User: What is the target?

Reply: It is an HNH domain-containing protein from an unclassified Geomicrobium, possibly just one domain of it. The site is mostly loops, bordered by a short strand and part of a helix.

User: The binder is an antibody Fv, numbered sequentially along each chain.

Target: MSTCELCGRHPVKCTTHHLLPKVEGGTFGETANLCIPCHKQIHALYTNQEIAARLTTIRALKEDAKLRSFIRWIRKQSPNTIPRTKKSNERRKKER

Starting Fv: VH: EVKLLESGPGLVAPSESLSITCTISGFSITKQNISWIRQPPGKGLEWLGVIYKDGETLFNSLFKSRLSITRDNSKSQVFLEMDSLQTDDTAMYYCAKIYINGETDYWGQGTSVTVSS VL: EIVMTQSPKFMSTSIGDRVNITCKATQNVKNVVTWYQQKPGQSPQALIFLANRHSTGVPARFTGSGSGTDFTLTINNVKSEDLADYFCLQAYGNQITFGSGTKLEIK

Computed backbone of the complex, before any changes:
């Protein structure tokens, strides 16, 4: 149990997120501990290529408009809340 | 204040082993990756290996048969060990927190190691 | 192993000049390249990461460009404090490798 580096909720279960995705060359890069909802939401909204292009720091993630809205919402939730997460319509179109 | 400080033997005889300690303050070594790099006199930098925040290691393939990287979390220390030293292992040895996608690196001041009979 | 070939090895320039230093990788490293400055008697310091992004506190006159295999560090309006060795680094592959270095002298 720790503090989520994206939403700040504490205590929560966290998973490791490579800020530069490994498939984009992030093997030696920084990681962040993110709660399960925050970690899932990033990948629901963005492909690894999109993350590598502009979302490679915690600051960049916090400043992203879509993630900022999610962060405002998740911060109001119980630390034990793990909402269902779906890929965005935009991400689904890109993957087709 | 982030600080990394290398401490090593200075002089090593050929065929002997090297042990260097990196003492770290200002961050937890369980939250960051720590790399070892060396620089032979008047030459460029050579990456030796890394210990990840979870304790796993990865080594430069040219050196991996001779290298070991370990740590003591309670002392905030990372250790480099290298076997079978030869004169061409003479170098300045650095420990560093290298940010591949971060805003800054932190490097130790280095410790000089000379391999000479 | 990914080899980073850096040129020139040595450059002598005047204050106010523009300097280009190049690195060429033997394989595509996308944008996972860092440029370092090492002033005499000092440890290396990062200038540019991910090919074109400034490290903290780096003057705007340092810029980085390129992707894939060809990368350039540009120093505009060279100042006396820019006397240093400069190195590129790639970290895309399974191992970190450095370029051989460029020694910059100021006339």

What evidence is there on binding?

Reply: Every verdict comes from a predicted interface, so structures and outcomes alike are computed, not measured.

User: The starting Fv is the template, but it has no reliable pose, so the contacts of Tyr52 and Lys53 in CDR-H2 are unknown. Is VH Y52W + VH K53R predicted to be deleterious to binding?

Reply: No, it is predicted to be advantageous, and this mutant becomes the template. VH Trp52 lies against target Phe28 and hydrogen-bonds to the target's Thr27 backbone. VH Arg53 forms a salt bridge with target Glu5 and bonds to the target's Thr31 backbone. Both side chains offer broad surfaces with hydrogen-bond donors, which probably helps anchor the loop.

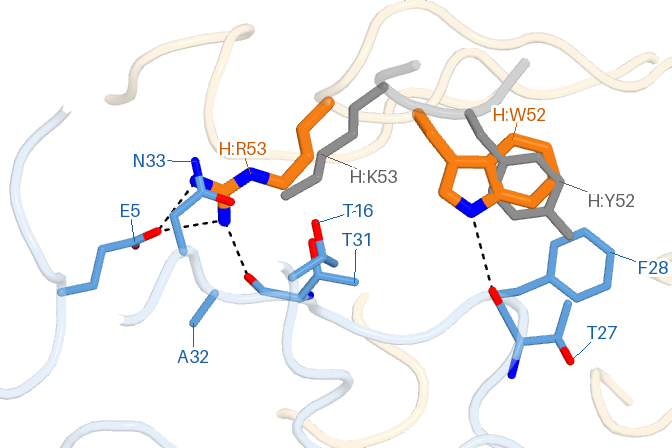
VH Y52W + VH K53R near target Glu5, Thr27, Phe28 and Thr31, with old side chains gray, new ones orange and target residues blue. Here and below, any dashes link polar atoms that lie close in one sampled model; a bond that most other predictions lack is treated as absent in the text.

User: VL Ala91 in CDR-L3 rests against target Phe28. In the model, does VL A91E tighten or loosen the complex?

Reply: It greatly loosens the modelled complex, leaving no reliable pose. A larger, charged side chain is probably hard to bury beside that ring.

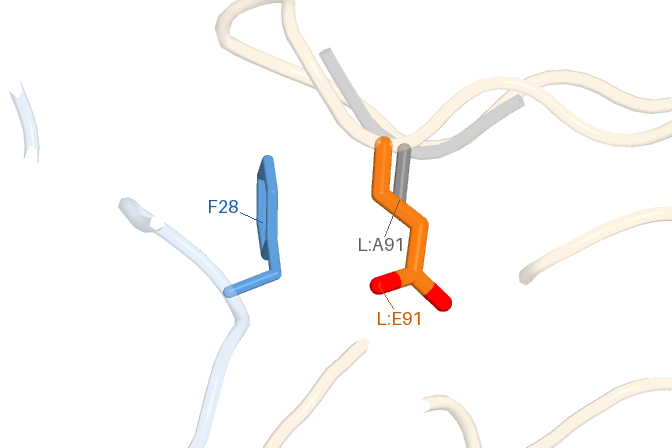
VL A91E beside target Phe28.

User: VH Lys97 in CDR-H3 forms a salt bridge with target Glu30, and VL Gly93 in CDR-L3 grazes target Phe28. Does predicted binding survive VH K97T + VL G93Y intact?

Reply: No, it weakens sharply, and the pose becomes uncertain. Threonine cannot supply the positive charge, and tyrosine may strain a loop shaped around glycine. Either could be responsible.

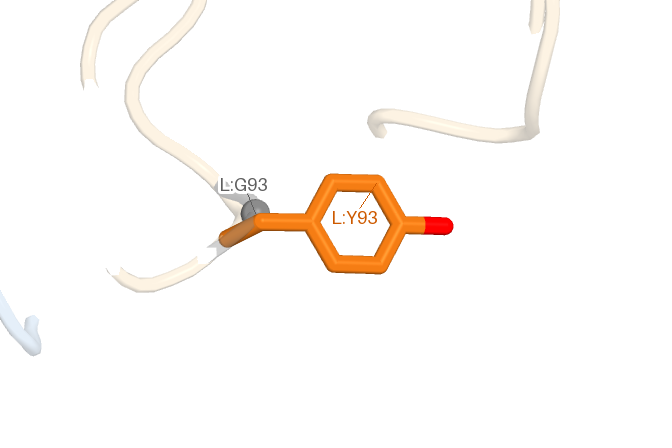
VL G93Y, with the mutant laid onto the template's pose and no target residue close enough to draw.

User: VH Arg53 holds target Glu5 and Thr31, while VL Gln95 brushes target Phe28. Is VH R53K + VL Q95E expected to be deleterious?

Reply: No, it is about neutral in the prediction, and the template stays. VH Lys53 hydrogen-bonds to target Thr31 without the salt bridge, VH Trp52 loses its bond to target Thr27, and VL Glu95 remains peripheral. This suggests that tryptophan packing matters more than arginine in the earlier gain, though the VL replacement clouds the comparison.

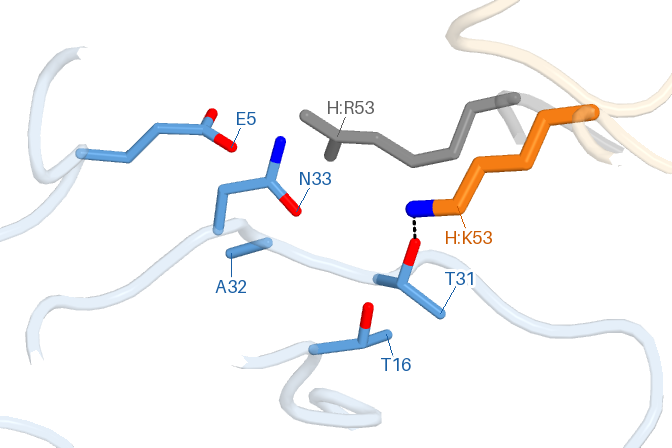
VH R53K near target Glu5, Thr31 and Asn33.

User: VL Lys30 in CDR-L1 hydrogen-bonds to the backbone of target Val23, and VL Asn94 lightly touches target Phe28. Does VL K30D + VL N94T tighten or loosen the modelled complex?

Reply: It loosens it severely, and no dependable pose remains. Aspartate cannot donate that hydrogen bond and may be repelled by nearby target Glu24, although the threonine could contribute too.

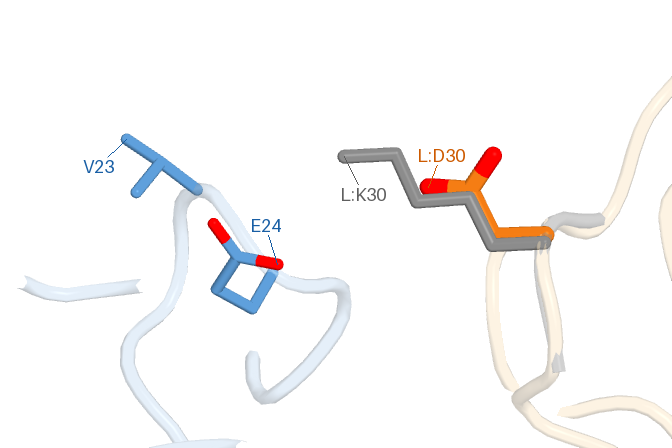
VL K30D near target Val23 and Glu24.

User: VH Asn101 in CDR-H3 sits against target Leu20 and hydrogen-bonds to the target backbone at Glu30 and Thr56. VL Gly93 skims target Phe28. Does binding survive VH N101F + VL G93D in the prediction?

Reply: No, predicted binding is far weaker, with no settled pose. A phenyl ring cannot make those hydrogen bonds, a plausible cause, but the glycine is lost at the same time.

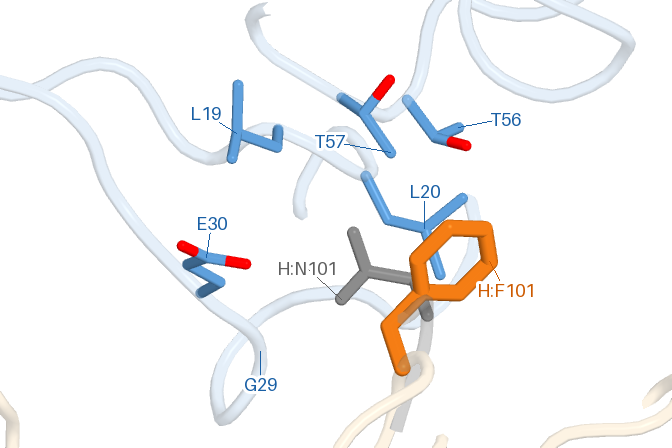
VH N101F among target Leu19, Leu20, Glu30 and Thr56.

User: VH Asn101 has those same contacts, and VL Leu50 in CDR-L2 just reaches target Leu20. Is VH N101R + VL L50I predicted to be deleterious?

Reply: Yes, strongly so, and the model cannot place the Fv reliably. Arginine can donate hydrogen bonds, but its long, bulky side chain may not fit where asparagine does. The isoleucine's share is unknown.

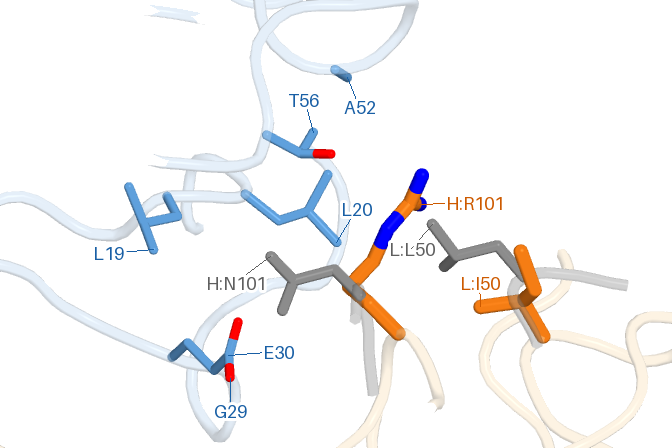
VH N101R + VL L50I near target Leu20, Glu30, Ala52 and Thr56.

User: VL Arg53 in CDR-L2 lightly contacts target Ala52, Ala53 and Thr56, and VH Asn101 bridges target Glu30 and Thr56. Does VH N101F + VL R53M tighten or loosen the computed complex?

Reply: The computed complex is much looser and has no trustworthy pose. Phenylalanine now fares badly with different partners, which points toward the ring without clearing the methionine.

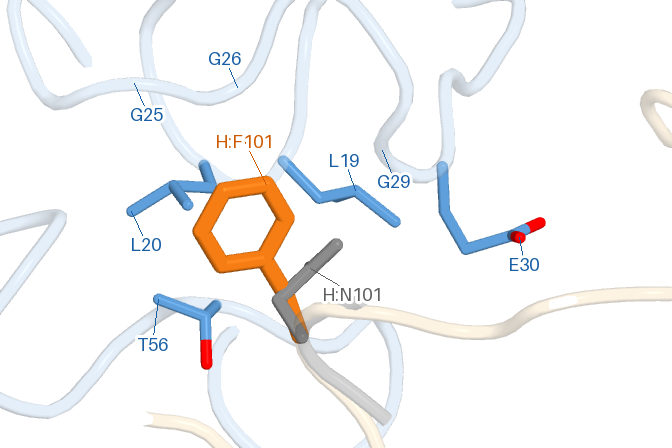
VH N101F, with the mutant laid onto the template's pose, near target Leu20, Gly29, Glu30 and Thr56.

User: VH N101D + VL G93P alters the same backbone-binding asparagine and the glycine at the edge of target Phe28. Does predicted binding survive intact?

Reply: No, it weakens, though less drastically, and the pose is again uncertain. Aspartate keeps asparagine's size but changes its hydrogen bonding, while proline restricts the loop backbone. Their effects cannot be separated.

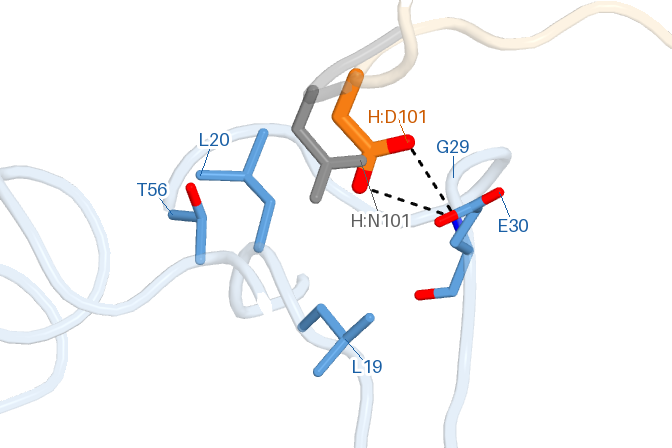
VH N101D near target Leu20, Glu30 and Thr56.

User: VH Tyr99 in CDR-H3 leans on target Glu30, and VH Asn101 contacts target Leu20, Glu30 and Thr56. Is VH Y99N + VH N101E deleterious in the model?

Reply: No, it improves predicted binding and becomes the template. VH Asn99 makes no stable contact. VH Glu101 nestles against target Leu19, Leu20, Gly29 and Thr56, bonding to the target's Glu30 backbone and, through its own backbone, to target Thr56. VH Asn33 gains a bond to the target's Phe28 backbone. Glutamate's reach may outweigh the like charge of target Glu30 nearby, but neither replacement can take sole credit.

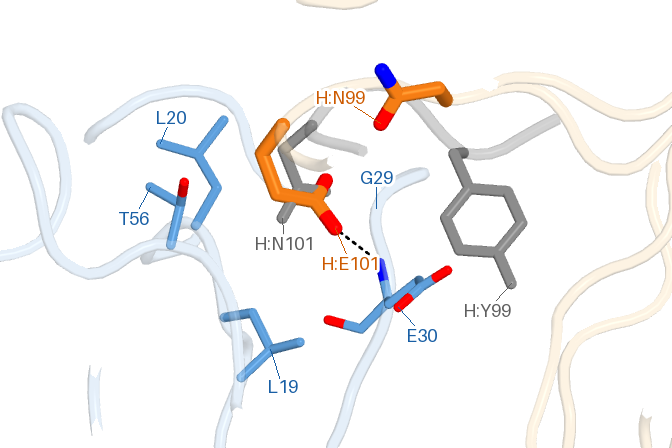
VH Y99N + VH N101E near target Leu19, Leu20, Gly29, Glu30 and Thr56.

User: VH Gln32 in CDR-H1 only grazes target Glu30. Does VH Q32R tighten or loosen the modelled complex?

Reply: It tightens the modelled complex and is carried forward. VH Arg32 packs against target Glu30, and VL Tyr92 gains contact with target Glu24. A long, positive side chain probably suits this acidic spot, although no salt bridge appears.

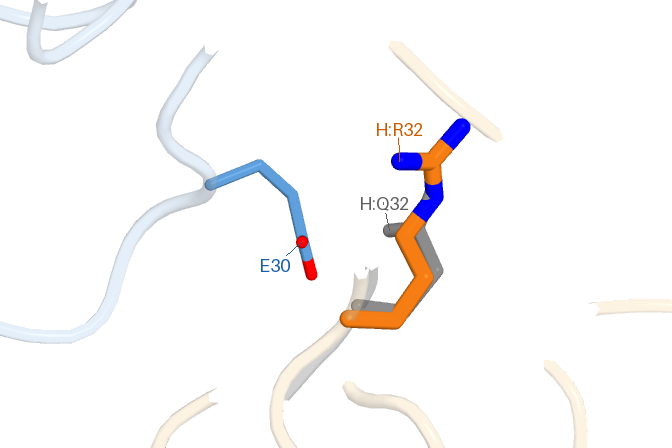
VH Q32R beside target Glu30.

User: VH Leu58 in CDR-H2 presses on target Phe28, while VL Asn31 in CDR-L1 has no lasting contact. Does predicted binding survive VH L58F + VL N31K?

Reply: Yes, and it improves, making this the template. VH Phe58 meets target Phe28, while VL Lys31 still has no stable partner. VH Asn33 trades its bond to target Phe28 for packing and a backbone hydrogen bond with target Glu30, and VL Val32 settles against target Leu20. Aromatic packing is a likely explanation, though the lysine could act indirectly.

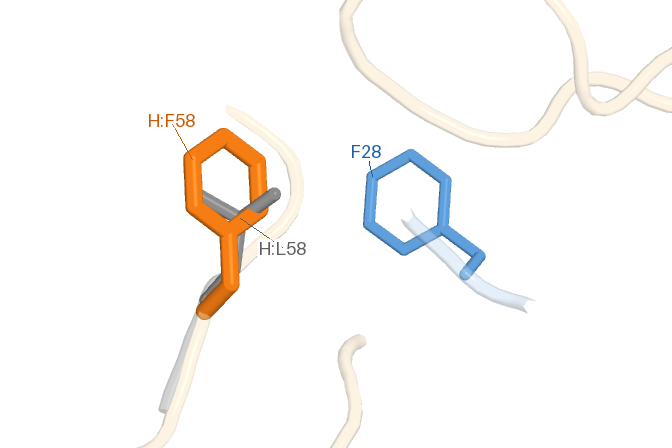
VH L58F beside target Phe28.

User: In this template, VL Ala91 brushes target Gly25 and Phe28, and VL Asn94 brushes target Phe28. Is VL A91G + VL N94Y expected to be deleterious?

Reply: Yes, the prediction is worse. Both new residues keep the same faint contacts, so the tyrosine adds no real packing, and VH Asn33 stops packing against target Glu30. The local contacts do not explain the decline.

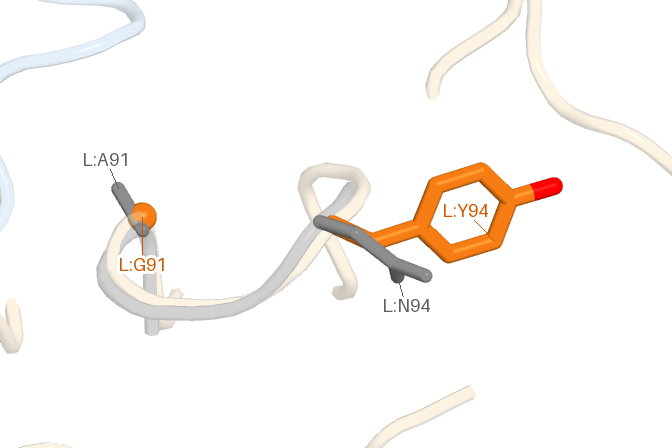
VL A91G + VL N94Y, with no target residue close enough to draw.

User: VH Ile100 in CDR-H3 covers target Phe28 and Gly29, and VL Gly93 is at the fringe of target Phe28. Does VH I100V + VL G93E tighten or loosen the predicted complex?

Reply: It loosens the predicted complex, although both positions keep their partners. Valine may fill the space less well, or the loop may miss its glycine; the contacts do not settle it.

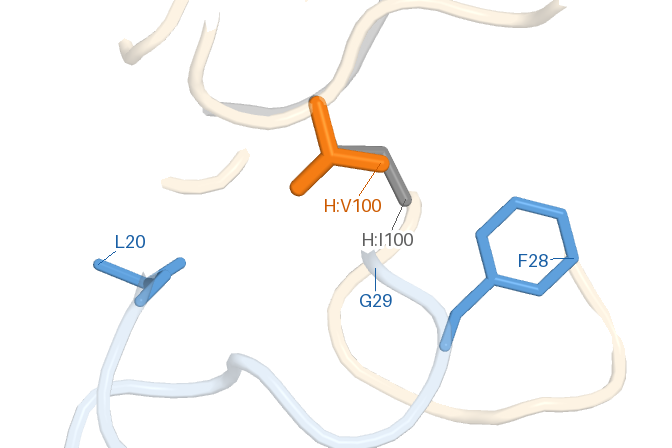
VH I100V near target Leu20, Phe28 and Gly29.

User: VH Lys31 in CDR-H1 just reaches target Glu30, and VH Arg53 bonds to target Glu5 and Thr31. Does modelled binding survive VH K31I + VH R53Q intact?

Reply: No, it weakens greatly. VH Ile31 only skims target Glu5, Thr31 and Asn33. VH Gln53 rests on target Thr31 without either bond, and VH Asn33 loses its hold on target Glu30. Since lysine is tolerated at VH 53, the likely problem is removing positive charges from an acidic neighborhood.

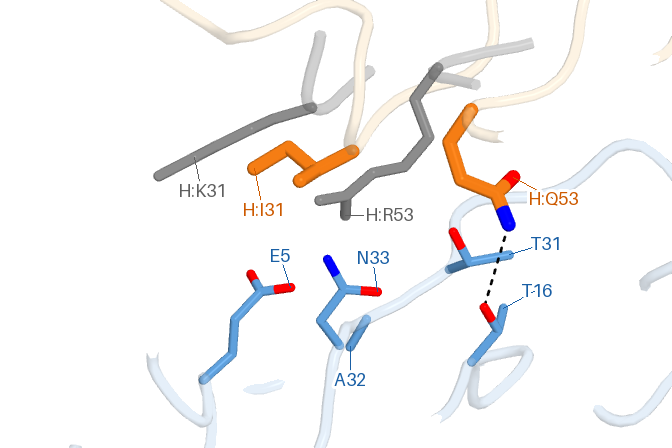
VH K31I + VH R53Q near target Glu5, Thr31 and Asn33.

User: VH Glu101 packs against target Leu20, Gly29, Glu30 and Thr56, hydrogen-bonding to the last two. Is VH E101T predicted to be deleterious?

Reply: Yes, it is. VH Thr101 touches target Leu19 and Leu20 and bonds to target Thr56, but no longer reaches target Gly29 or Glu30. VH Arg32 and Asn33 also let go of target Glu30, while VL Val32 gains target Gly25. Threonine is probably too short to span the site, which here seems to matter more than removing a like charge.

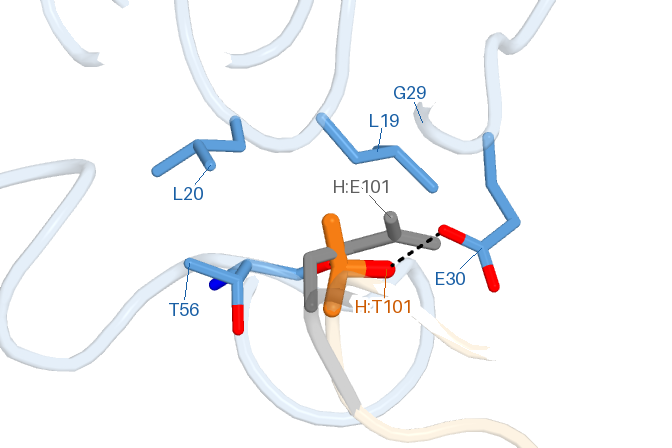
VH E101T near target Leu19, Leu20, Gly29, Glu30 and Thr56.

User: VL Leu50 lightly touches target Leu20, Ala52 and Thr56. Does VL L50Y tighten or loosen the complex in the model?

Reply: It loosens the modelled complex. VL Tyr50 packs against target Leu20, but VL Val32 loses that contact and VH Asn33 stops packing against target Glu30. The ring seems to gain its contact at the expense of the wider fit.

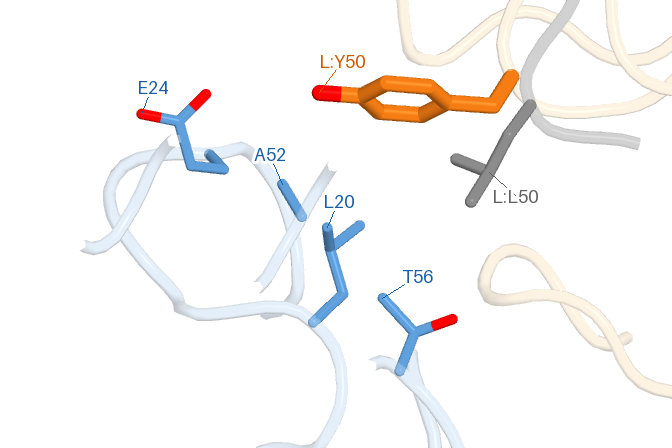
VL L50Y near target Leu20, Glu24, Ala52 and Thr56.

User: VH Arg32 lies against target Glu30, and VH Phe58 against target Phe28. Does predicted binding survive VH R32T + VH F58E?

Reply: No, it falls steeply. Neither new residue holds a contact, and VH Asn33 loses target Gly29 and Glu30. New contacts from VH Trp52, Arg53 and Ile100 to target Thr27, Gly29 and Gly26, respectively, do not compensate. Threonine probably lacks the reach, and glutamate is a poor partner for a phenyl ring.

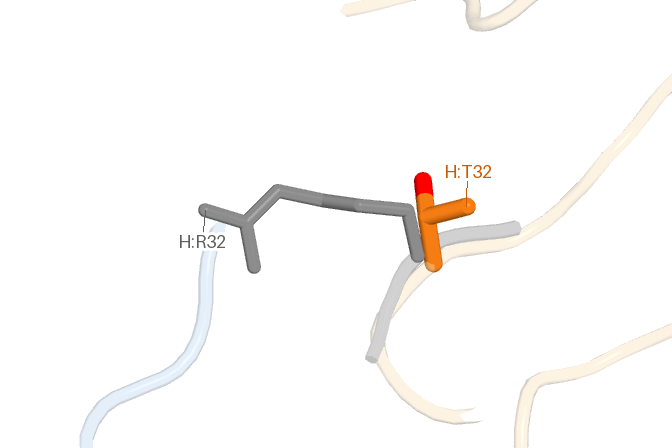
VH R32T, with the template laid onto the mutant's pose and no target residue close enough to draw.

User: Which design is best overall?

Reply: The template carrying VH Q32R + VH Y52W + VH K53R + VH L58F + VH Y99N + VH N101E + VL N31K. It has a confidently modelled interface and is predicted to bind far better than the starting Fv.

Its sequence: VH: EVKLLESGPGLVAPSESLSITCTISGFSITKRNISWIRQPPGKGLEWLGVIWRDGETFFNSLFKSRLSITRDNSKSQVFLEMDSLQTDDTAMYYCAKINIEGETDYWGQGTSVTVSS VL: EIVMTQSPKFMSTSIGDRVNITCKATQNVKKVVTWYQQKPGQSPQALIFLANRHSTGVPARFTGSGSGTDFTLTINNVKSEDLADYFCLQAYGNQITFGSGTKLEIK

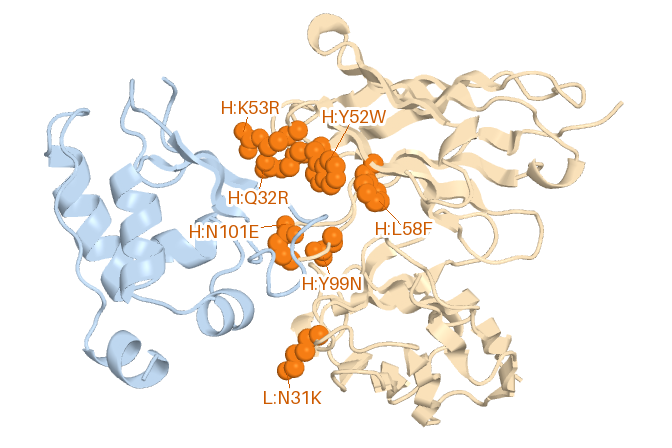
The whole final complex, with the target pale blue, the Fv pale orange and side chains that differ from the start as orange spheres.

User: What does this target want from a binder?

Reply: The predictions favor an aromatic and hydrophobic cradle for target Phe28, built from VH Trp47, Val50, Trp52, Phe58 and Ile100 with VL Ile96. They favor positive side chains near the target's acids: VH Arg32 at Glu30, VH Arg53 at Glu5, where lysine seems tolerable, and VL Lys30 at Glu24.

Hydrogen bonds to the target backbone also carry the modelled interface, notably from VH Asn33 to Gly29, VL Arg53 to Ala52 and Ala53, and VH Glu101 to Glu30. VH 101 appears to need a polar side chain that spans the site without excess bulk. VL Val32 covers target Leu20, and VL Tyr92 covers target Glu24 and Gly25.

The predictions argue against glutamate at VL 91, tyrosine at VL 50 and threonine at VH 101. With less certainty, because those replacements come in pairs, they disfavor phenylalanine, arginine or aspartate at VH 101, glutamate at VH 58, replacing VL Gly93, and stripping positive charge from the side facing the target's glutamates.